# Tuning a minibinder against an iron-sulfur cluster assembly accessory protein

The target is an iron-sulfur cluster assembly accessory protein from Oceanithermus.

Target sequence: METQTAVGLTVTEAAAAKLAEVLQQLEKPRAAVRVYAQGHGHHVQYGMSVDEHALDGDVVLQAGTVTIRVDPVSWTQLEGATIDWTAGEQGEGFVIQPARAHEGCGCGGGCGCGH

Starting binder: SSFYRYYVRFVIVEINGRKFAIPLTRRVAPDKPEYIYGGMTNFRGISEEEARLIAREIRRLLRKYKNAVVEVERRGDSYEFRWSVRQ

Every structure and binding effect here is inferred by computation rather than observed.

## Step 1: K32R and R44S

The call for K32R with R44S is that predicted binding goes up. Binder position 32 makes no lasting contact as lysine or arginine. In another loop, Arg44 lies against the target's His53, which Ser44 only grazes. Meanwhile the binder's Phe3 picks up target Arg100, and its Tyr7 picks up target Gln90. These contacts don't clearly explain the gain, but both swaps carry forward in the new incumbent.

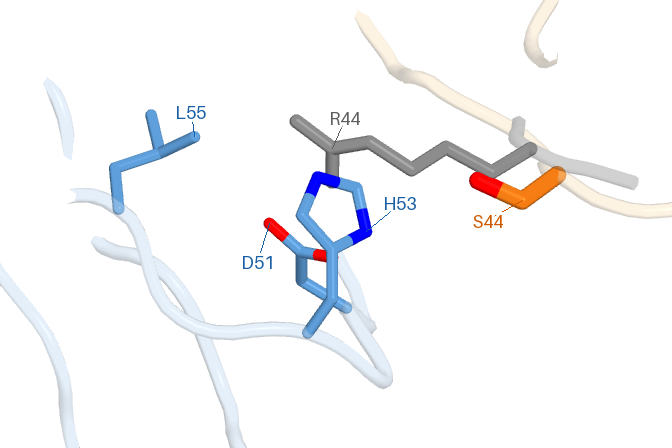
R44S near target Asp51, His53 and Leu55, with the old side chain gray, the new one orange and target residues blue. Each close-up shows one of several predicted models, with close polar atoms joined by dashes; the description keeps to bonds found in a majority of the models.

## Step 2: Y7F and F10D

With Y7F and F10D, modelled binding deteriorates sharply relative to the incumbent. Both sit on the binder's first strand, where Tyr7 meets target Thr86, Gln90 and Val95, and Phe10 fills a largely hydrophobic patch of Val22, Met48, Ser49 and Phe94. The variant cannot be placed reliably on the target. I suspect the aspartate, since burying a charge is costly, though this pair doesn't isolate it.

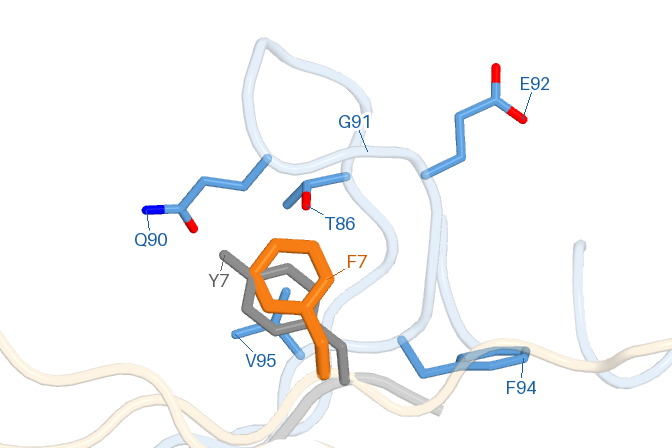
Y7F with target Thr86, Gln90, Gly91, Glu92, Phe94 and Val95.

## Step 3: P23R

Relative to the incumbent, P23R greatly weakens the predicted association. Pro23, on the binder's second strand, rests on target Met48 and Ser49. Arginine instead hydrogen-bonds to target Tyr36 and the Met48 backbone. The binder gains contacts through Val8 and Tyr37, but its Met40 lets go of target Tyr36 and its Phe10 loses Ser49. My reading is that a long, charged side chain disturbs a spot suited to a compact, nonpolar one, and the new hydrogen bonds don't compensate.

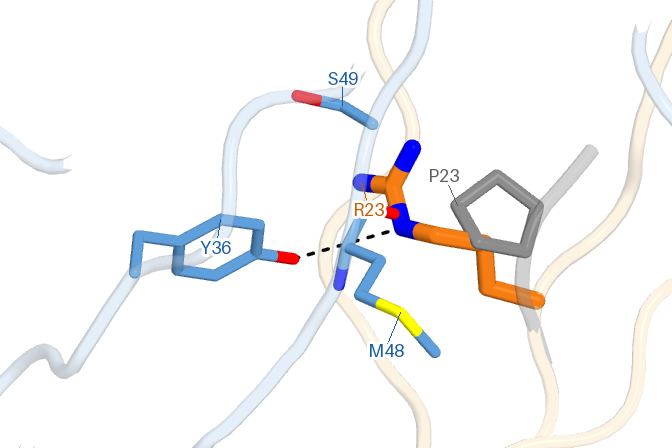
P23R with target Tyr36, Met48 and Ser49.

## Step 4: Y7F and M40R

Y7F and M40R give a binder predicted to be on par with the incumbent. Phe7 keeps target Thr86 and Val95 but drops Gln90. On the third strand, Arg40 preserves methionine's backbone hydrogen bond and packing with target Tyr36, and turns a contact with Gln38 into a hydrogen bond. Neither swap is kept. Tyr7's hydroxyl looks dispensable, which points further toward F10D in step 2.

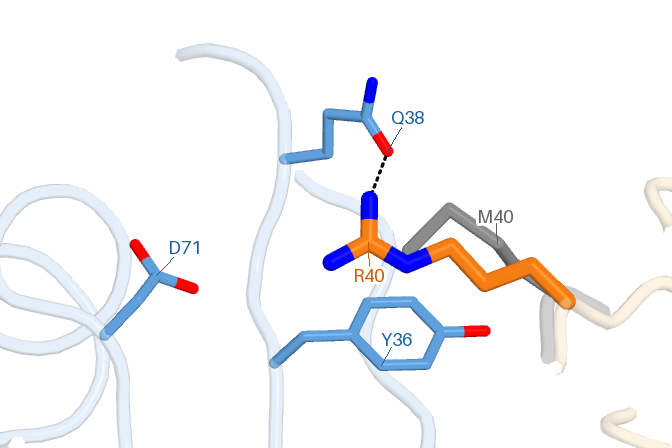
M40R with target Tyr36, Gln38 and Asp71.

## Step 5: R18I and R26D

For R18I with R26D, computed binding goes down. Both lie on the binder's second strand. Position 18 has no persistent partner either way, while Arg26 donates a hydrogen bond to the backbone of target Gln90 that aspartate cannot make. The pair also makes the binder more negative against an acidic target, which may matter, but I can't apportion the loss.

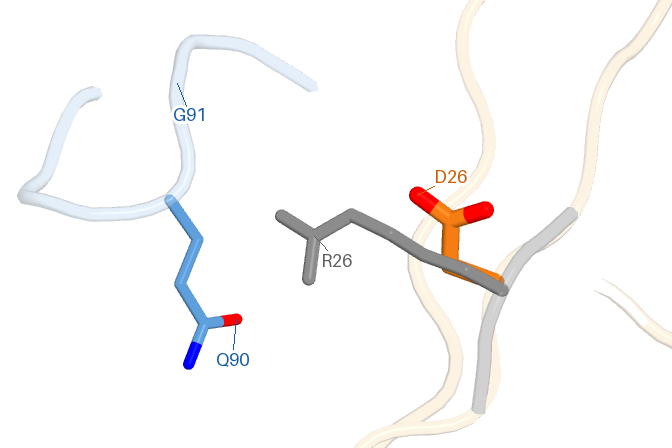
R26D with target Gln90 and Gly91.

## Step 6: G39H

In the model, G39H appears to boost binding. Gly39, on the binder's third strand, hardly reaches target Tyr36, whereas histidine lays its ring against it and hydrogen-bonds to Gln38. The binder's Tyr37 also engages target Gln45 and Tyr46, including a hydrogen bond to the Tyr46 backbone. Some contacts go: binder Phe3 with Arg100, Arg5 with Val95, and Met40's backbone bond to Tyr36. A ring that both packs and hydrogen-bonds plausibly fills space that glycine leaves empty. This becomes the incumbent.

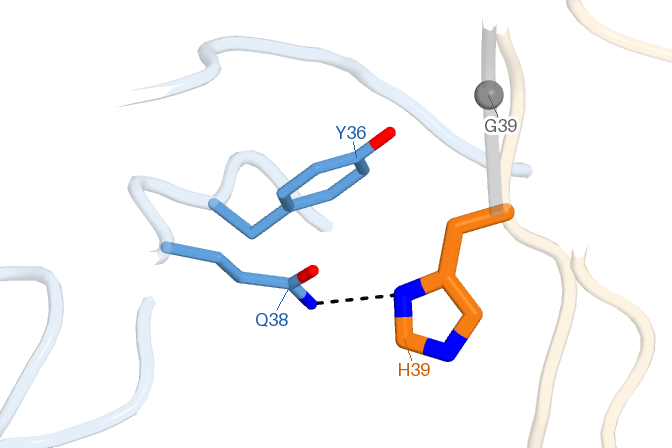
G39H with target Tyr36 and Gln38.

## Step 7: N16R and S84R

The call for N16R with S84R is that predicted binding is down. Neither binder site, one in a loop and one on the fifth strand, holds on to the target before or after. Elsewhere, the binder's His39 adds contacts with target Tyr36 and Gln38, while its Asn42 loses Asp51. Any effect is indirect, and the contacts give no clear cause.

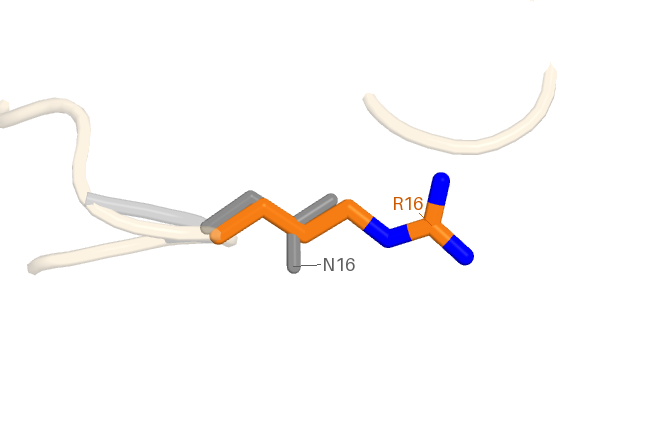
N16R, with no target residue near enough to show.

## Step 8: R32K and W83Y

With R32K and W83Y, modelled binding is essentially unchanged, so the incumbent stays. Both are conservative swaps at binder positions that stay clear of the target, in a loop and on the fifth strand. Since restoring Lys32 carries no evident cost here, R44S looks the likelier source of the gain in step 1.

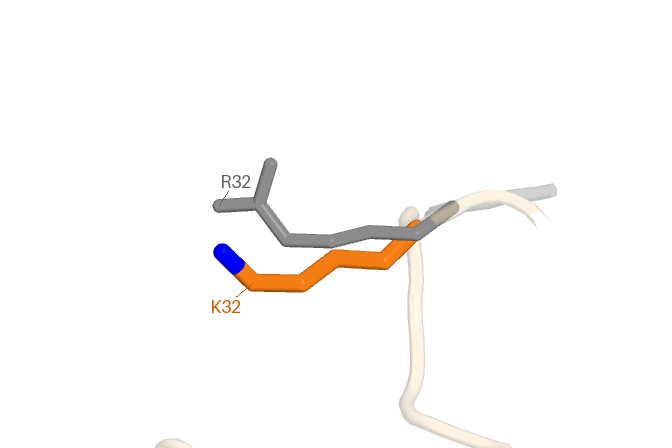
R32K, with no target residue near enough to show.

## Step 9: F10V and R26D

Against the incumbent, F10V with R26D greatly weakens the computed association. Val10 still reaches target Val22 and Phe94, but not Met48 or Ser49, and Asp26 again gives up the Gln90 bond. The binder shifts, regaining its Phe3 and Arg5 contacts but losing the salt bridge from its Lys19 to target Glu27 and its Tyr37's hold on Tyr46. R26D featured in a smaller loss in step 5, so I infer that valine is too small to span this patch.

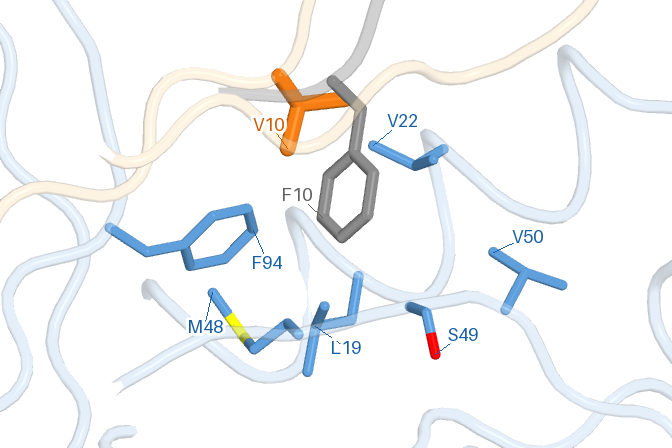
F10V with target Leu19, Val22, Met48, Ser49, Val50 and Phe94.

## Step 10: W83Y

W83Y alone is predicted to bind about as well as the incumbent. Neither ring at this binder position engages the target, and the only addition is a backbone hydrogen bond from binder His39 to target Tyr36. The swap is not kept, but its neutrality suggests that the two swaps in step 8 are not merely cancelling.

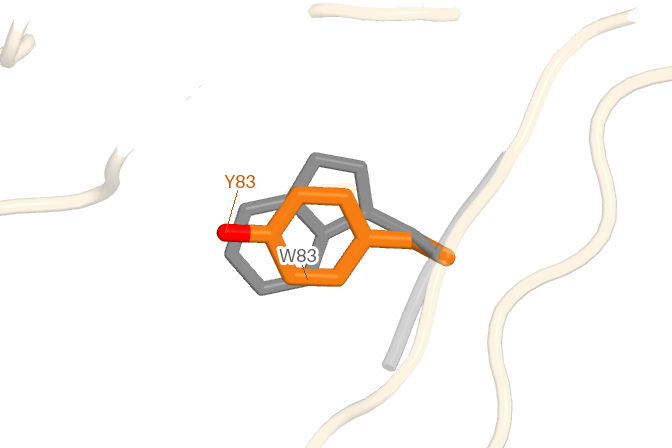
W83Y, with no target residue near enough to show.

## Step 11: F3I

For F3I, predicted binding stays put. Phe3, in the binder's N-terminal loop, leans on target Glu103, while isoleucine finds no regular partner. Phe3 has already changed partners from one design to the next, so it probably makes only a loose, peripheral contact. The incumbent keeps it.

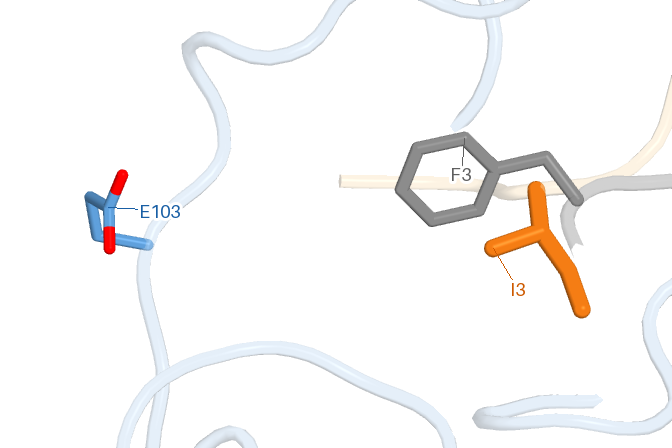
F3I with target Glu103.

## Step 12: Y35L and N42K

In the model, Y35L with N42K appears neutral. Binder position 35, on the third strand, only skims target Gln45 with either side chain. In the following loop, Asn42 hydrogen-bonds and nestles against target Asp51, whereas lysine merely brushes Val50. The binder's Phe43 gains target His53 and its His39 adds a backbone bond to Tyr36. The Asp51 contact seems expendable or compensated, and neither swap is adopted.

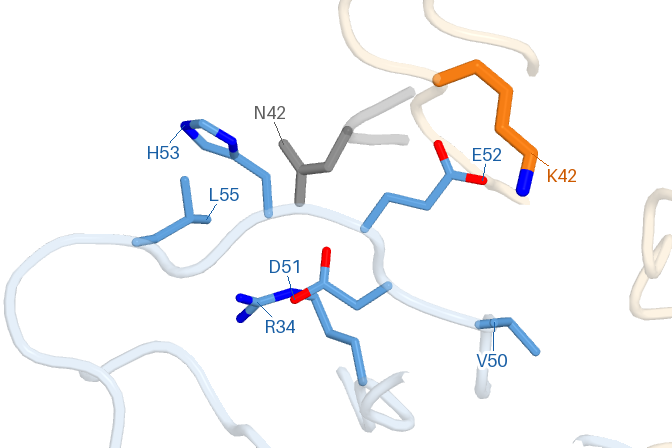
N42K with target Arg34, Val50, Asp51, Glu52, His53 and Leu55.

## Step 13: H39G and S44R

The call for H39G with S44R, both reversions, is that predicted binding falls. Gly39 gives up the packing against target Tyr36 and the hydrogen bond to Gln38. Binder position 44 touches and hydrogen-bonds to target His53 as either serine or arginine. The binder's Met40 returns to Tyr36, but its Tyr37 loses packing with Tyr46 and its Asn42 loses Asp51. This fits the value of His39 seen in step 6, though Arg44 may share in the loss.

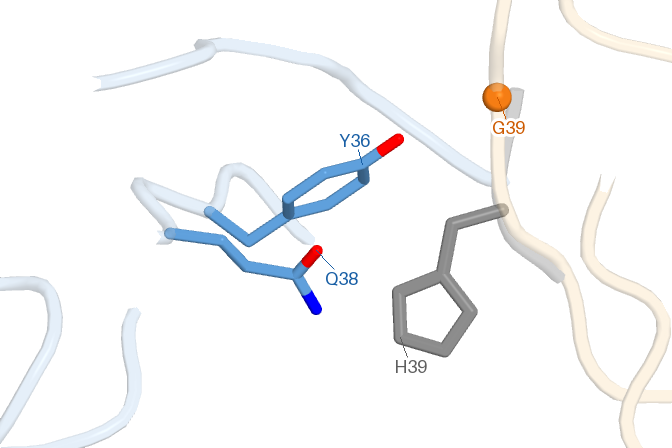
H39G with target Tyr36 and Gln38.

## Step 14: V8Y and V28H

With V8Y and V28H, modelled binding deteriorates badly. Val8, on the binder's first strand, tucks against target Met48 and Ile96 while its backbone pairs with Phe94. Tyrosine keeps these and spreads onto Tyr46, Gly47 and Phe94, and His28, on the second strand, newly meets target Gln90. But the binder moves, and despite small gains at Phe10 and His39, its Tyr6 loses target Val44, Tyr46 and the backbone pairing with Ile96. The bulky ring probably levers the strands apart, although His28 is not tested alone.

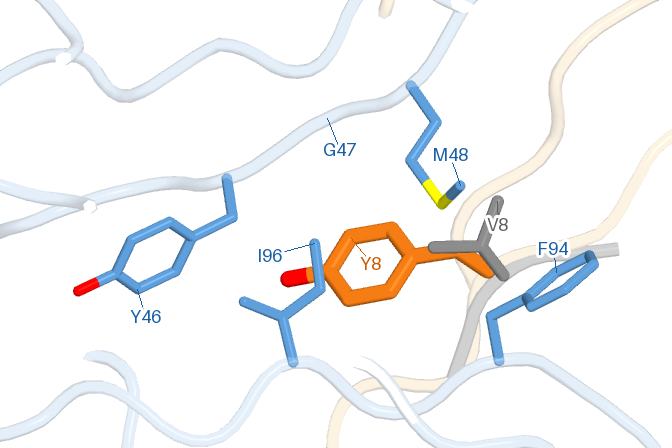
V8Y with target Tyr46, Gly47, Met48, Phe94 and Ile96.

## Step 15: F10D and R26F

Compared with the incumbent, F10D with R26F severely weakens the predicted association. The swaps remove the binder's Phe10 ring from the patch around target Met48 and Phe94, and its Arg26 from beside Gln90. No trustworthy bound arrangement emerges. Aspartate at position 10 has now accompanied this result with two different partners, consistent with a patch that rejects a carboxylate.

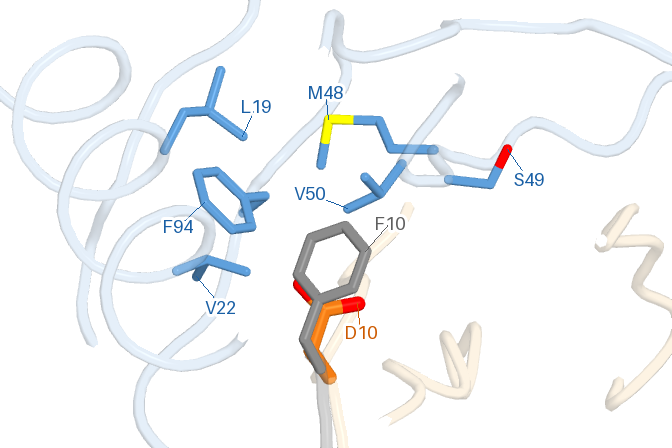
F10D with target Leu19, Val22, Met48, Ser49, Val50 and Phe94.

## Step 16: Y6H and A21T

Y6H and A21T give what is expected to be a poorer binder than the incumbent. His6, on the first strand, keeps target Tyr46 and the backbone pairing with Ile96, but lacks tyrosine's hydrogen bond to the Val44 backbone. Thr21, on the second strand, retains alanine's contact with target Leu26 and adds Val50, and binder Thr25 gains a bond to the Tyr46 backbone. Each swap brings polarity to a fairly hydrophobic surface, so either could be responsible.

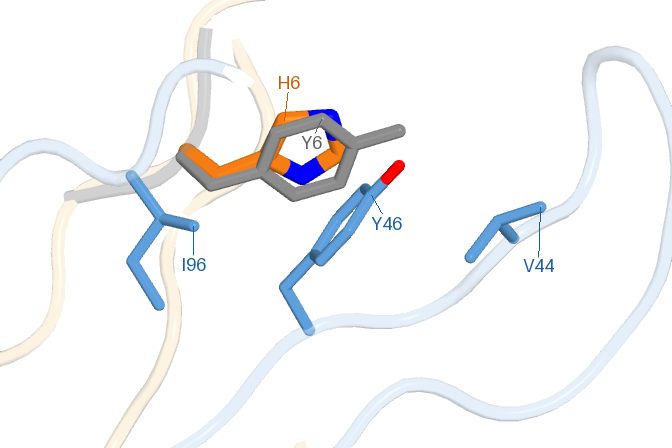
Y6H with target Val44, Tyr46 and Ile96.

## Step 17: R26W

For R26W, computed binding holds level and the incumbent stands. Tryptophan loses the hydrogen bond to target Gln90 and makes no stable contact of its own, while binder Arg9 gains a bond to the backbone of target Glu92. So the Gln90 bond seems inessential, and the loss in step 5 more likely reflects aspartate's charge or R18I.

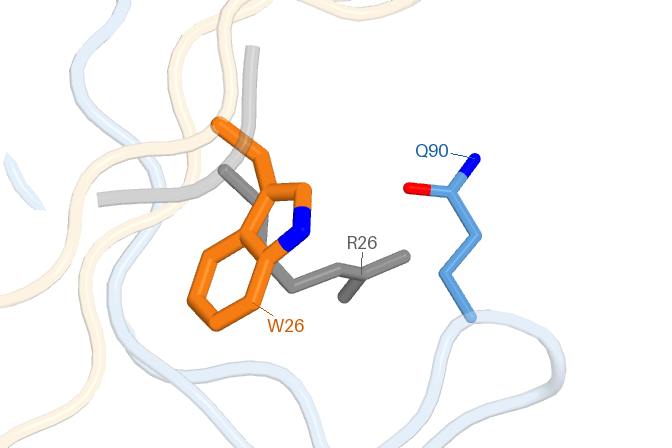
R26W with target Gln90.

## Step 18: Y6W and F20V

In the model, Y6W with F20V appears neutral, and neither is kept. Trp6 maintains the contact with target Tyr46 and the pairing with Ile96, trading the Val44 hydrogen bond for contact with Pro98. Binder position 20 scarcely meets target Leu26 either way. The binder's Thr25 again bonds to the Tyr46 backbone, and its Asn42 releases Asp51. Ring size at position 6 may matter more than the hydroxyl, unless A21T drives the loss in step 16.

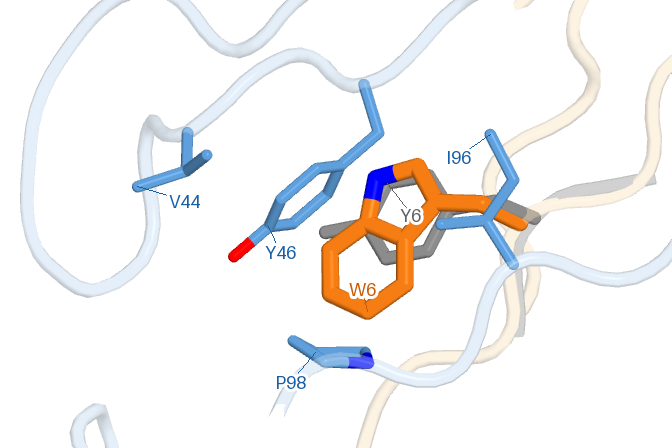
Y6W with target Val44, Tyr46, Ile96 and Pro98.

## The best design

The best design is the incumbent from step 6, carrying K32R, G39H and R44S. It is predicted to bind far better than the start, with a confidently modelled interface.

Final binder: SSFYRYYVRFVIVEINGRKFAIPLTRRVAPDRPEYIYGHMTNFSGISEEEARLIAREIRRLLRKYKNAVVEVERRGDSYEFRWSVRQ

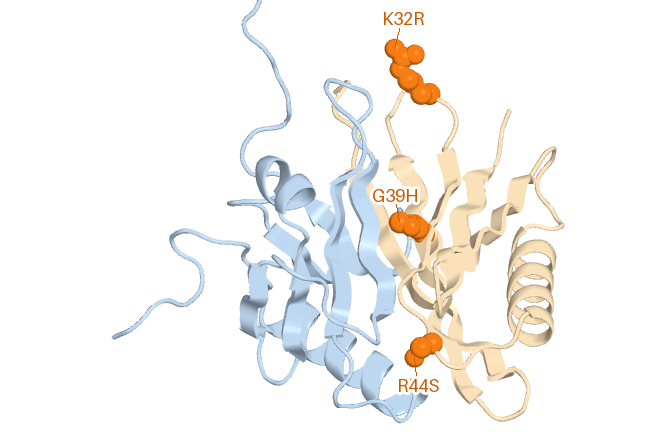
The final complex, with the target pale blue, the binder pale orange and side chains that differ from the start as orange spheres.

## What this target wants

The predictions favor a binder whose first strand pairs, through the backbones of positions 6 and 8, with target Ile96 and Phe94. Along that strand they favor a large aromatic at 6 against target Tyr46, tyrosine or phenylalanine at 7, a compact hydrophobe at 8, and phenylalanine at 10 over target Val22, Met48 and Phe94. On the second strand, the favored design keeps Pro23 against target Met48, with Lys19 and Ala21 at Leu26 and Lys19 bridging to Glu27.

The clearest predicted gain comes from histidine at binder position 39, which meets target Tyr36 and Gln38 while binder Tyr37 engages Tyr46. Serine at 44, beside target His53, is favored on less direct evidence. Binder positions 3, 32, 35, 42 and 83 tolerate the swaps tried.

The predictions argue against arginine at binder position 23 and, from paired swaps, against a charged or small side chain at 10, bulk at 8 and perhaps an acid at 26. Extra contacts bring no predicted benefit when they come at the expense of the strand pairing or the hydrophobic fit beside it.